A tyrosine on a helix of the target, an SprT-like domain-containing protein, lay where all three CDR loops of the starting nanobody met. All structures and binding effects described here were computed, and none was checked by experiment.

Target sequence: MEQDINRRIHQLIRKASHYYDIPFPPPVILMDLLGSDAGQALPGKNRLRFNPALYRQNPTHFVHHIVAHEVAHLIAAKVYGHRIKPHGKEWQAVMALFQVPPERCHSYDIRHAGRHHFIYGCDCPEREIPLTAIRHNRIQHGVKYHCRHCGSVLTFRFDARNPR

Starting nanobody: QVQLVESGGGLVQPGRSLRLSCAASGYTVRLYVQAWYRQAPGKQRELVASIFPLGKTKYADSVKGRFTISRDNGKNTVYLQMNSLKPEDTAVYYCNVLDLNYWGQGTQVTVSS

This is the structural model for those sequences.
Amino acid sequence: MEQDINRRIHQLIRKASHYYDIPFPPPVILMDLLGSDAGQALPGKNRLRFNPALYRQNPTHFVHHIVAHEVAHLIAAKVYGHRIKPHGKEWQAVMALFQVPPERCHSYDIRHAGRHHFIYGCDCPEREIPLTAIRHNRIQHGVKYHCRHCGSVLTFRFDARNPR
Amino acid sequence: QVQLVESGGGLVQPGRSLRLSCAASGYTVRLYVQAWYRQAPGKQRELVASIFPLGKTKYADSVKGRFTISRDNGKNTVYLQMNSLKPEDTAVYYCNVLDLNYWGQGTQVTVSS
Repeated sequence: MEQDINRRIHQLIRKASHYYDIPFPPPVILMDLLGSDAGQALPGKNRLRFNPALYRQNPTHFVHHIVAHEVAHLIAAKVYGHRIKPHGKEWQAVMALFQVPPERCHSYDIRHAGRHHFIYGCDCPEREIPLTAIRHNRIQHGVKYHCRHCGSVLTFRFDARNPR
Repeated sequence: QVQLVESGGGLVQPGRSLRLSCAASGYTVRLYVQAWYRQAPGKQRELVASIFPLGKTKYADSVKGRFTISRDNGKNTVYLQMNSLKPEDTAVYYCNVLDLNYWGQGTQVTVSS
């Protein structure tokens, strides 16, 4: 387990406990996440999962931003309940307490982080959408996927294992 | 865009009461620490009262027992009830949202015979 991640989590939990005047139990921390996501919060199980490949690309940014992002999900769910929007105003308020901008996306290189190496695009500027071989094959057989932000059909750009 | 608009100030006699309001827009009052500060002529701005997201309140010693901070989440508004006013309470009163560091323009309170 990465010591800087664990230290950051405990610092943020102590800050939240003082701010909300309620205890927050230390979460179970797993470094087992693969694919395109940098982290995952499981509030019902008080658990955090992190992507070690993405952590190693930029440990300082990961510890400051990604860890805070996931801890904020645990805090917001415990304070405001599990029916809140994940990145809604409650989560954003916890991120403000942590003095971390509430960013949903990261700029890590995910082309070789597991199974998501078929790079797709949409009409959004500079957006790269990595898909699995399963989804890539479905598209090659006529399935259309749409970008959740702009609504355009996803189009193949390149295979990250063979850049160009 | 965050905006904070104070109202309810005025001239009152010692021992009387005033209720200040801070109408907030651009954020949800319930989710952040709200505070009242005051600044008398020639003095530094001082914290008067604060209210936390879960309802805990804190007060400066000089106003404990006389002032009450509250909020109406439905109106997105913060209040300061000021009872038993004294001449030393004379100041411009400002509302503030601590974690976002936004301030209102202030409302004058004058306590004089």

Residues were numbered sequentially along each chain, not by an antibody scheme. That tyrosine was Tyr19, and the starting nanobody served as the first running best.

Trial 1 changed binder phenylalanine 52 to tyrosine, and predicted affinity held about level. Either ring at this CDR2 position only grazed target Tyr19, so the added hydroxyl apparently had little to offer. Phe52 stayed.

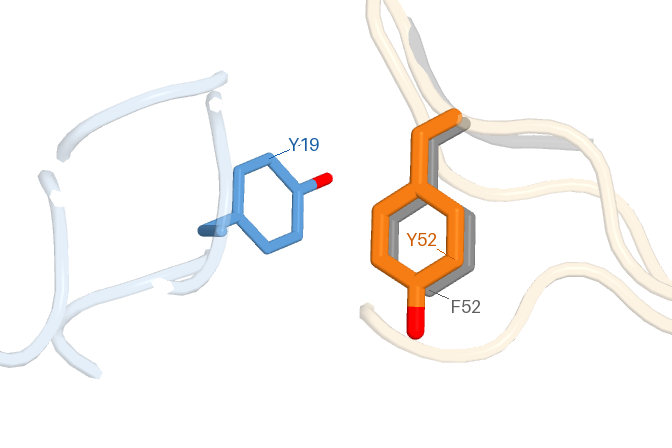
Phenylalanine 52 to tyrosine beside target Tyr19, with the old side chain gray, the new one orange and the target blue. Only one of the repeated predictions is pictured each time, with dashes for its possible hydrogen bonds; the text goes by what most predictions agree on, which may be fewer bonds.

In trial 2, changing CDR2 proline 53 to methionine decreased predicted affinity sharply. Proline had rested against target Tyr19 and Tyr20, whereas the variant could not be placed reliably. A long, flexible side chain may have been a poor substitute for the compact ring.

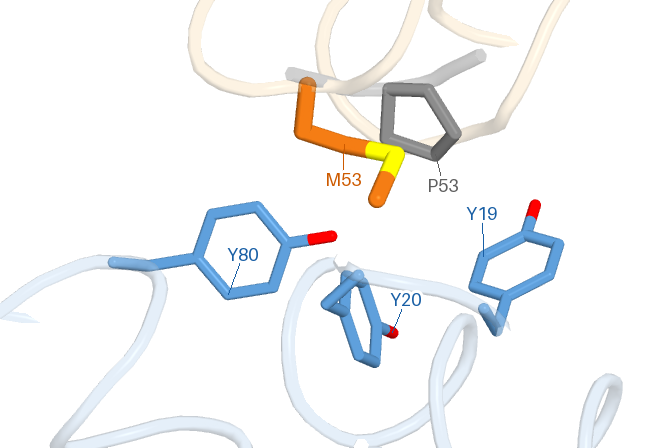
Proline 53 to methionine, with target Tyr19, Tyr20 and Tyr80.

Trial 3, CDR1 valine 33 to threonine, left predicted affinity essentially unchanged. Threonine kept valine's packing against target Tyr19 and added hydrogen bonding to it, including through the backbone. The cost of stripping water from the hydroxyl may have offset that gain, and Val33 was retained.

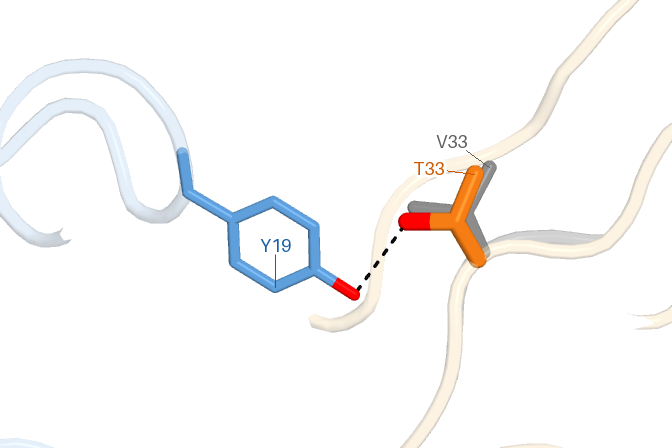
Valine 33 to threonine, with target Tyr19.

Changing CDR1 tyrosine 32 to asparagine in trial 4 was expected to reduce affinity greatly. The ring had covered target Ala93, and without it no dependable binding arrangement emerged. A small polar amide probably could not replace that nonpolar surface.

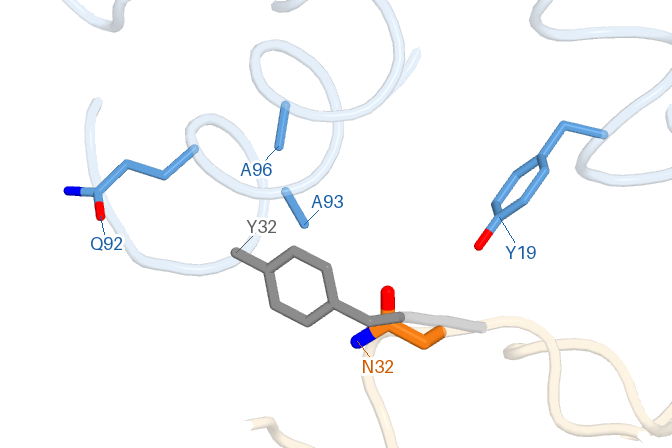
Tyrosine 32 to asparagine, with target Tyr19, Gln92, Ala93 and Ala96.

Trial 5 took CDR1 leucine 31 to tryptophan, and predicted affinity decreased steeply. Leucine had nestled among target Tyr80, Lys89 and Glu90. The variant's placement was uncertain, perhaps because the indole was too large for that space.

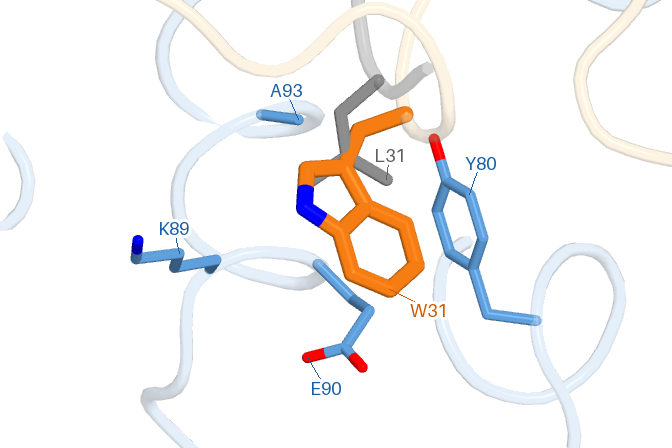
Leucine 31 to tryptophan, with target Tyr80, Lys89, Glu90 and Ala93.

With binder tyrosine 32 changed to histidine in trial 6, predicted affinity decreased. Histidine still lay against target Ala93, and binder Leu31 gained a backbone hydrogen bond to target Tyr80. In CDR2, however, Pro53 lost its packing with target Tyr19, as did Leu54 with target Tyr20. The smaller, more polar ring may have seated the binder less well.

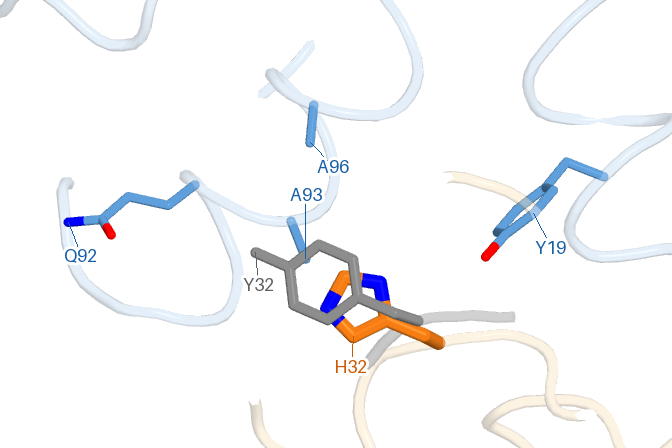
Tyrosine 32 to histidine, with target Tyr19, Gln92, Ala93 and Ala96.

Trial 7, binder proline 53 to glycine, brought a large decrease in predicted affinity. The side chain that had met target Tyr19 and Tyr20 was gone, and the modelled complex was unreliable. Together with the methionine result, this suggested a need for proline's shape or its restraint on the backbone.

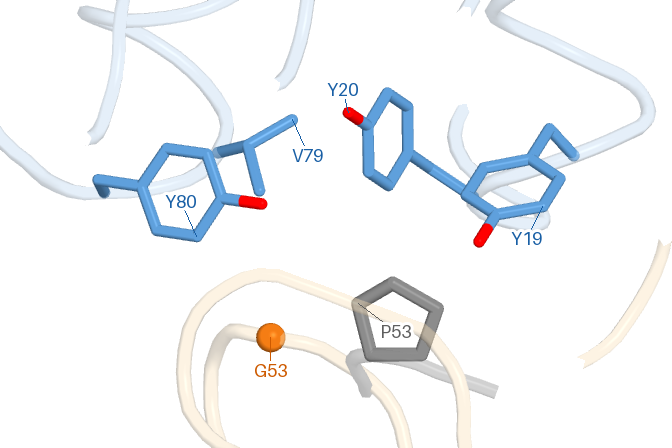
Proline 53 to glycine, with target Tyr19, Tyr20, Val79 and Tyr80.

In trial 8, CDR2 leucine 54 to glutamate was expected to reduce affinity severely. Leucine had touched target Tyr20 and Val79, a largely nonpolar patch where a carboxylate would probably be costly to bury. The variant found no convincing placement, and the starting nanobody remained the running best.

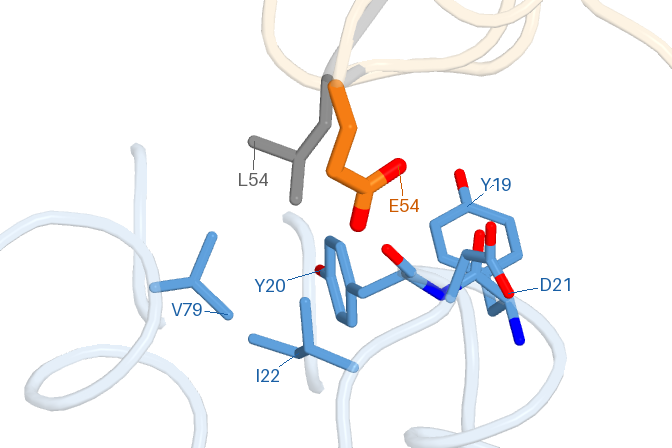
Leucine 54 to glutamate, overlaid on the earlier design's pose, with target Tyr19, Tyr20, Asp21, Ile22 and Val79.

Trial 9 combined two CDR1 changes, threonine 28 to glutamate and tyrosine 32 to phenylalanine, and predicted affinity increased. Threonine had only brushed target Lys89, whereas glutamate packed against it and formed a salt bridge. Binder Arg30 also no longer held its positive charge near that lysine. Phe32 kept the contact with target Ala93.

Elsewhere, binder Leu31 gained a backbone hydrogen bond to target Tyr80 and packing against Ala93. In CDR2, Phe52 came against target Tyr20, while Pro53 parted from target Tyr19 and Leu54 from target Tyr20. Better charge pairing and a less polar ring could both have helped, but this trial did not separate them. Both changes entered the running best.

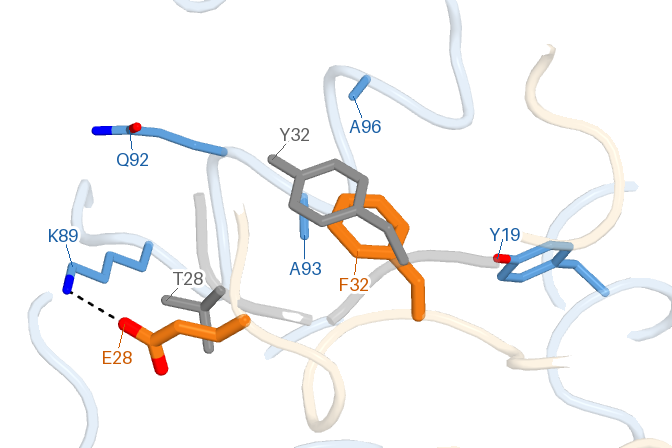
Threonine 28 to glutamate and tyrosine 32 to phenylalanine, with target Tyr19, Lys89, Gln92, Ala93 and Ala96.

Trial 10 paired CDR1 leucine 31 to phenylalanine with CDR2 lysine 58 to asparagine, and predicted affinity decreased greatly. Phenylalanine kept leucine's packing partners, but its backbone hydrogen bond went to target Tyr19 instead of Tyr80. Lysine's packing and salt bridge with target Asp21 vanished, and asparagine made no lasting contact. Binder Pro53 regained target Tyr19, but binder Phe52 left target Tyr20 and Asp21, and binder Leu98 lost a backbone hydrogen bond to Tyr19. The extra bulk, the missing charge or both could have been responsible, and neither change was kept.

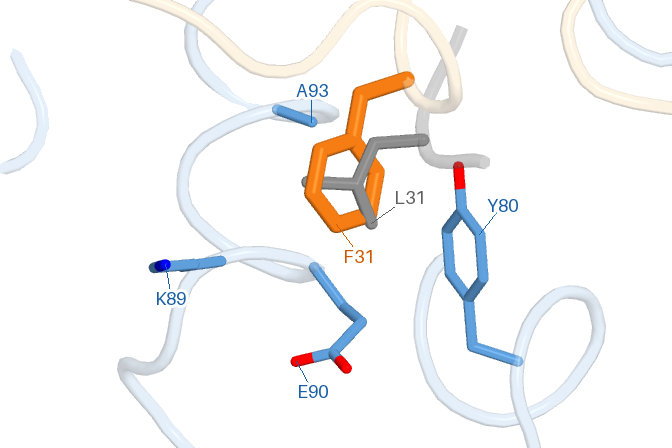
Leucine 31 to phenylalanine, with target Tyr80, Lys89, Glu90 and Ala93.

Changing CDR3 aspartate 99 to alanine in trial 11 was expected to enhance affinity. Aspartate had packed against target Tyr19, while alanine met both Tyr19 and Leu97. A methyl group probably suited this nonpolar surface better than a charge, even though binder Leu98 lost its backbone hydrogen bond to Tyr19 in this model. Ala99 was carried forward.

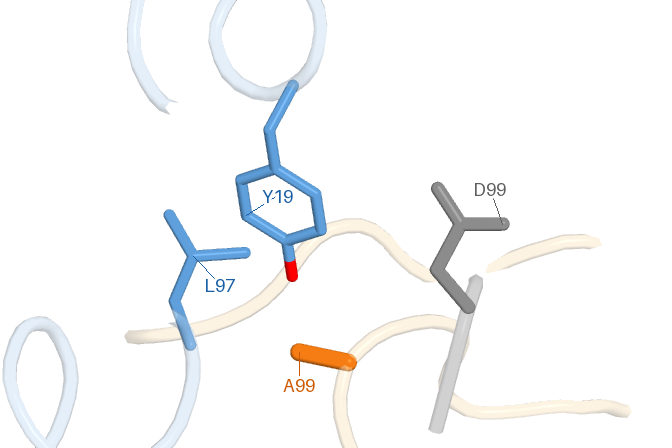
Aspartate 99 to alanine, with target Tyr19 and Leu97.

Trial 12 changed CDR1 glutamine 34 to histidine, and predicted affinity increased. Neither residue touched the target consistently, and binder Phe32 lost a contact with target Ala96, so the contacts did not explain the gain. His34 joined the running best.

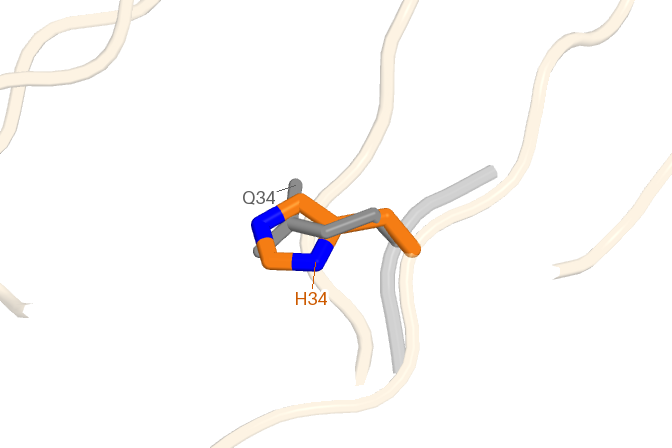
Glutamine 34 to histidine, with no target residue near enough to be drawn.

In trial 13, binder leucine 31 to arginine decreased predicted affinity sharply. Leucine had fitted among target Tyr80, Lys89, Glu90 and Ala93, with a backbone hydrogen bond to Tyr80, but the variant gave no trustworthy complex. Arginine was probably too long and polar for the space, despite the nearby glutamate.

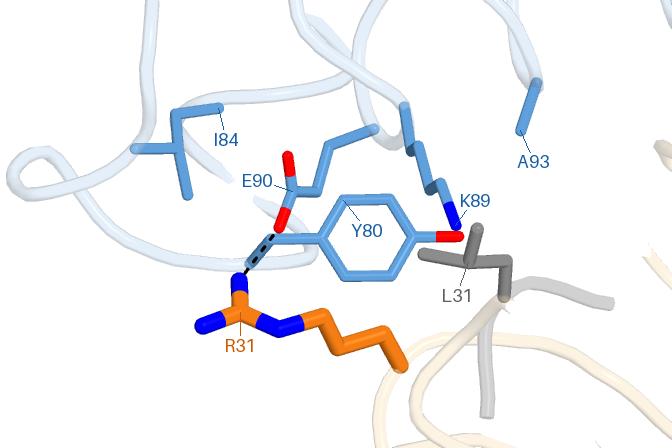
Leucine 31 to arginine, with target Tyr80, Ile84, Lys89, Glu90 and Ala93.

Trial 14 returned binder phenylalanine 32 to tyrosine, a change expected to reduce affinity greatly. The ring still met target Ala93, but binder Leu31 lost its own contact there, while binder Phe52 gained one with target Tyr19. Because only a hydroxyl differed, this isolated a preference for phenylalanine in the running best, possibly because the hydroxyl disturbed the seating of CDR1. Phe32 stayed.

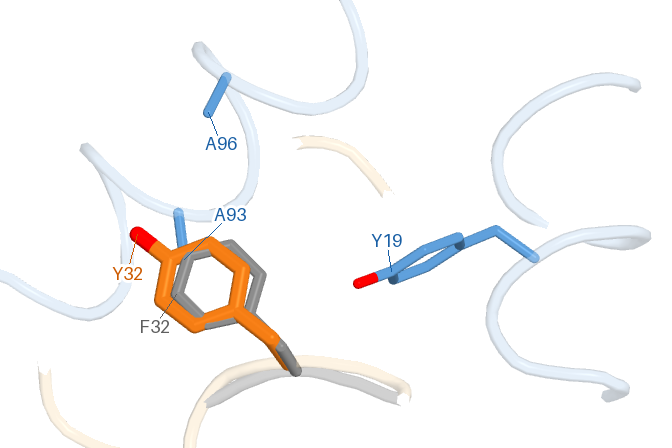
Phenylalanine 32 to tyrosine, with target Tyr19, Ala93 and Ala96.

Trial 15 changed CDR1 leucine 31 to glutamine and CDR3 leucine 100 to isoleucine, and predicted affinity decreased steeply. Leu31 had been surrounded by target Tyr80, Lys89, Glu90 and Ala93, whereas Leu100 had scarcely reached target Ala96. The variant could not be positioned with confidence. Losing the hydrophobic fit at position 31 was a plausible cause, although the two changes were not tested apart.

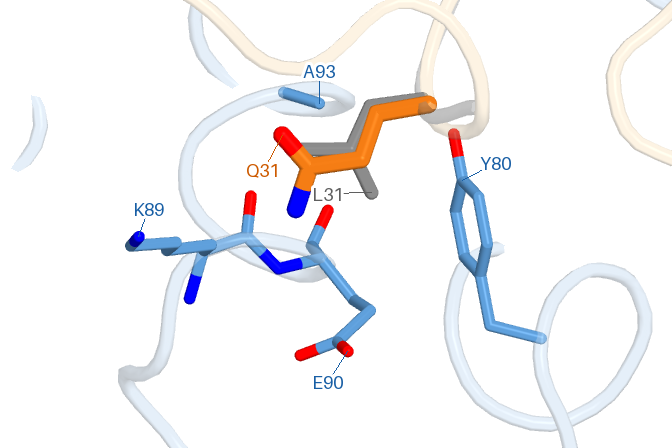
Leucine 31 to glutamine, overlaid on the earlier design's pose, with target Tyr80, Lys89, Glu90 and Ala93.

The best design overall came from trial 12 and carried threonine 28 to glutamate, tyrosine 32 to phenylalanine, glutamine 34 to histidine and aspartate 99 to alanine. Its predicted affinity was far above that of the start, and its interface was modelled with confidence.

Final nanobody: QVQLVESGGGLVQPGRSLRLSCAASGYEVRLFVHAWYRQAPGKQRELVASIFPLGKTKYADSVKGRFTISRDNGKNTVYLQMNSLKPEDTAVYYCNVLALNYWGQGTQVTVSS

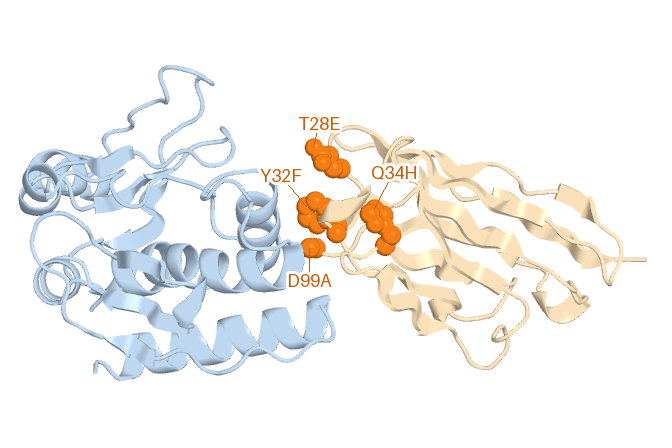
The whole final complex, with the target pale blue, the binder pale orange and the side chains that differ from the start as orange spheres.

Against this target, the predictions favored a closely fitted nonpolar center. In CDR1, that meant leucine at 31 among target Tyr80, Lys89, Glu90 and Ala93, and phenylalanine at 32 over Ala93. In CDR2, it meant a rigid proline at 53 against target Tyr20 and a hydrophobic residue at 54, which ended beside target Ile22. Target Tyr19 was held through packing and backbone hydrogen bonds by binder Val33 and Leu98, the latter's bond being present again in the final model. A small, uncharged side chain at binder position 99 suited target Tyr19 and Leu97.

Around that center, the favored design paired opposite charges: binder Glu28 with target Lys89, binder Arg30 with target Glu90, and binder Lys56 and Lys58 with target Asp21, although none of these pairs was tested alone. Histidine was preferred at binder position 34 for no evident reason, while threonine at 33 and tyrosine at 52 were tolerated without benefit. The predictions argued against bulkier or polar residues at 31, a hydroxyl or a smaller polar side chain at 32, flexible replacements for Pro53, and negative charge at 54 or 99.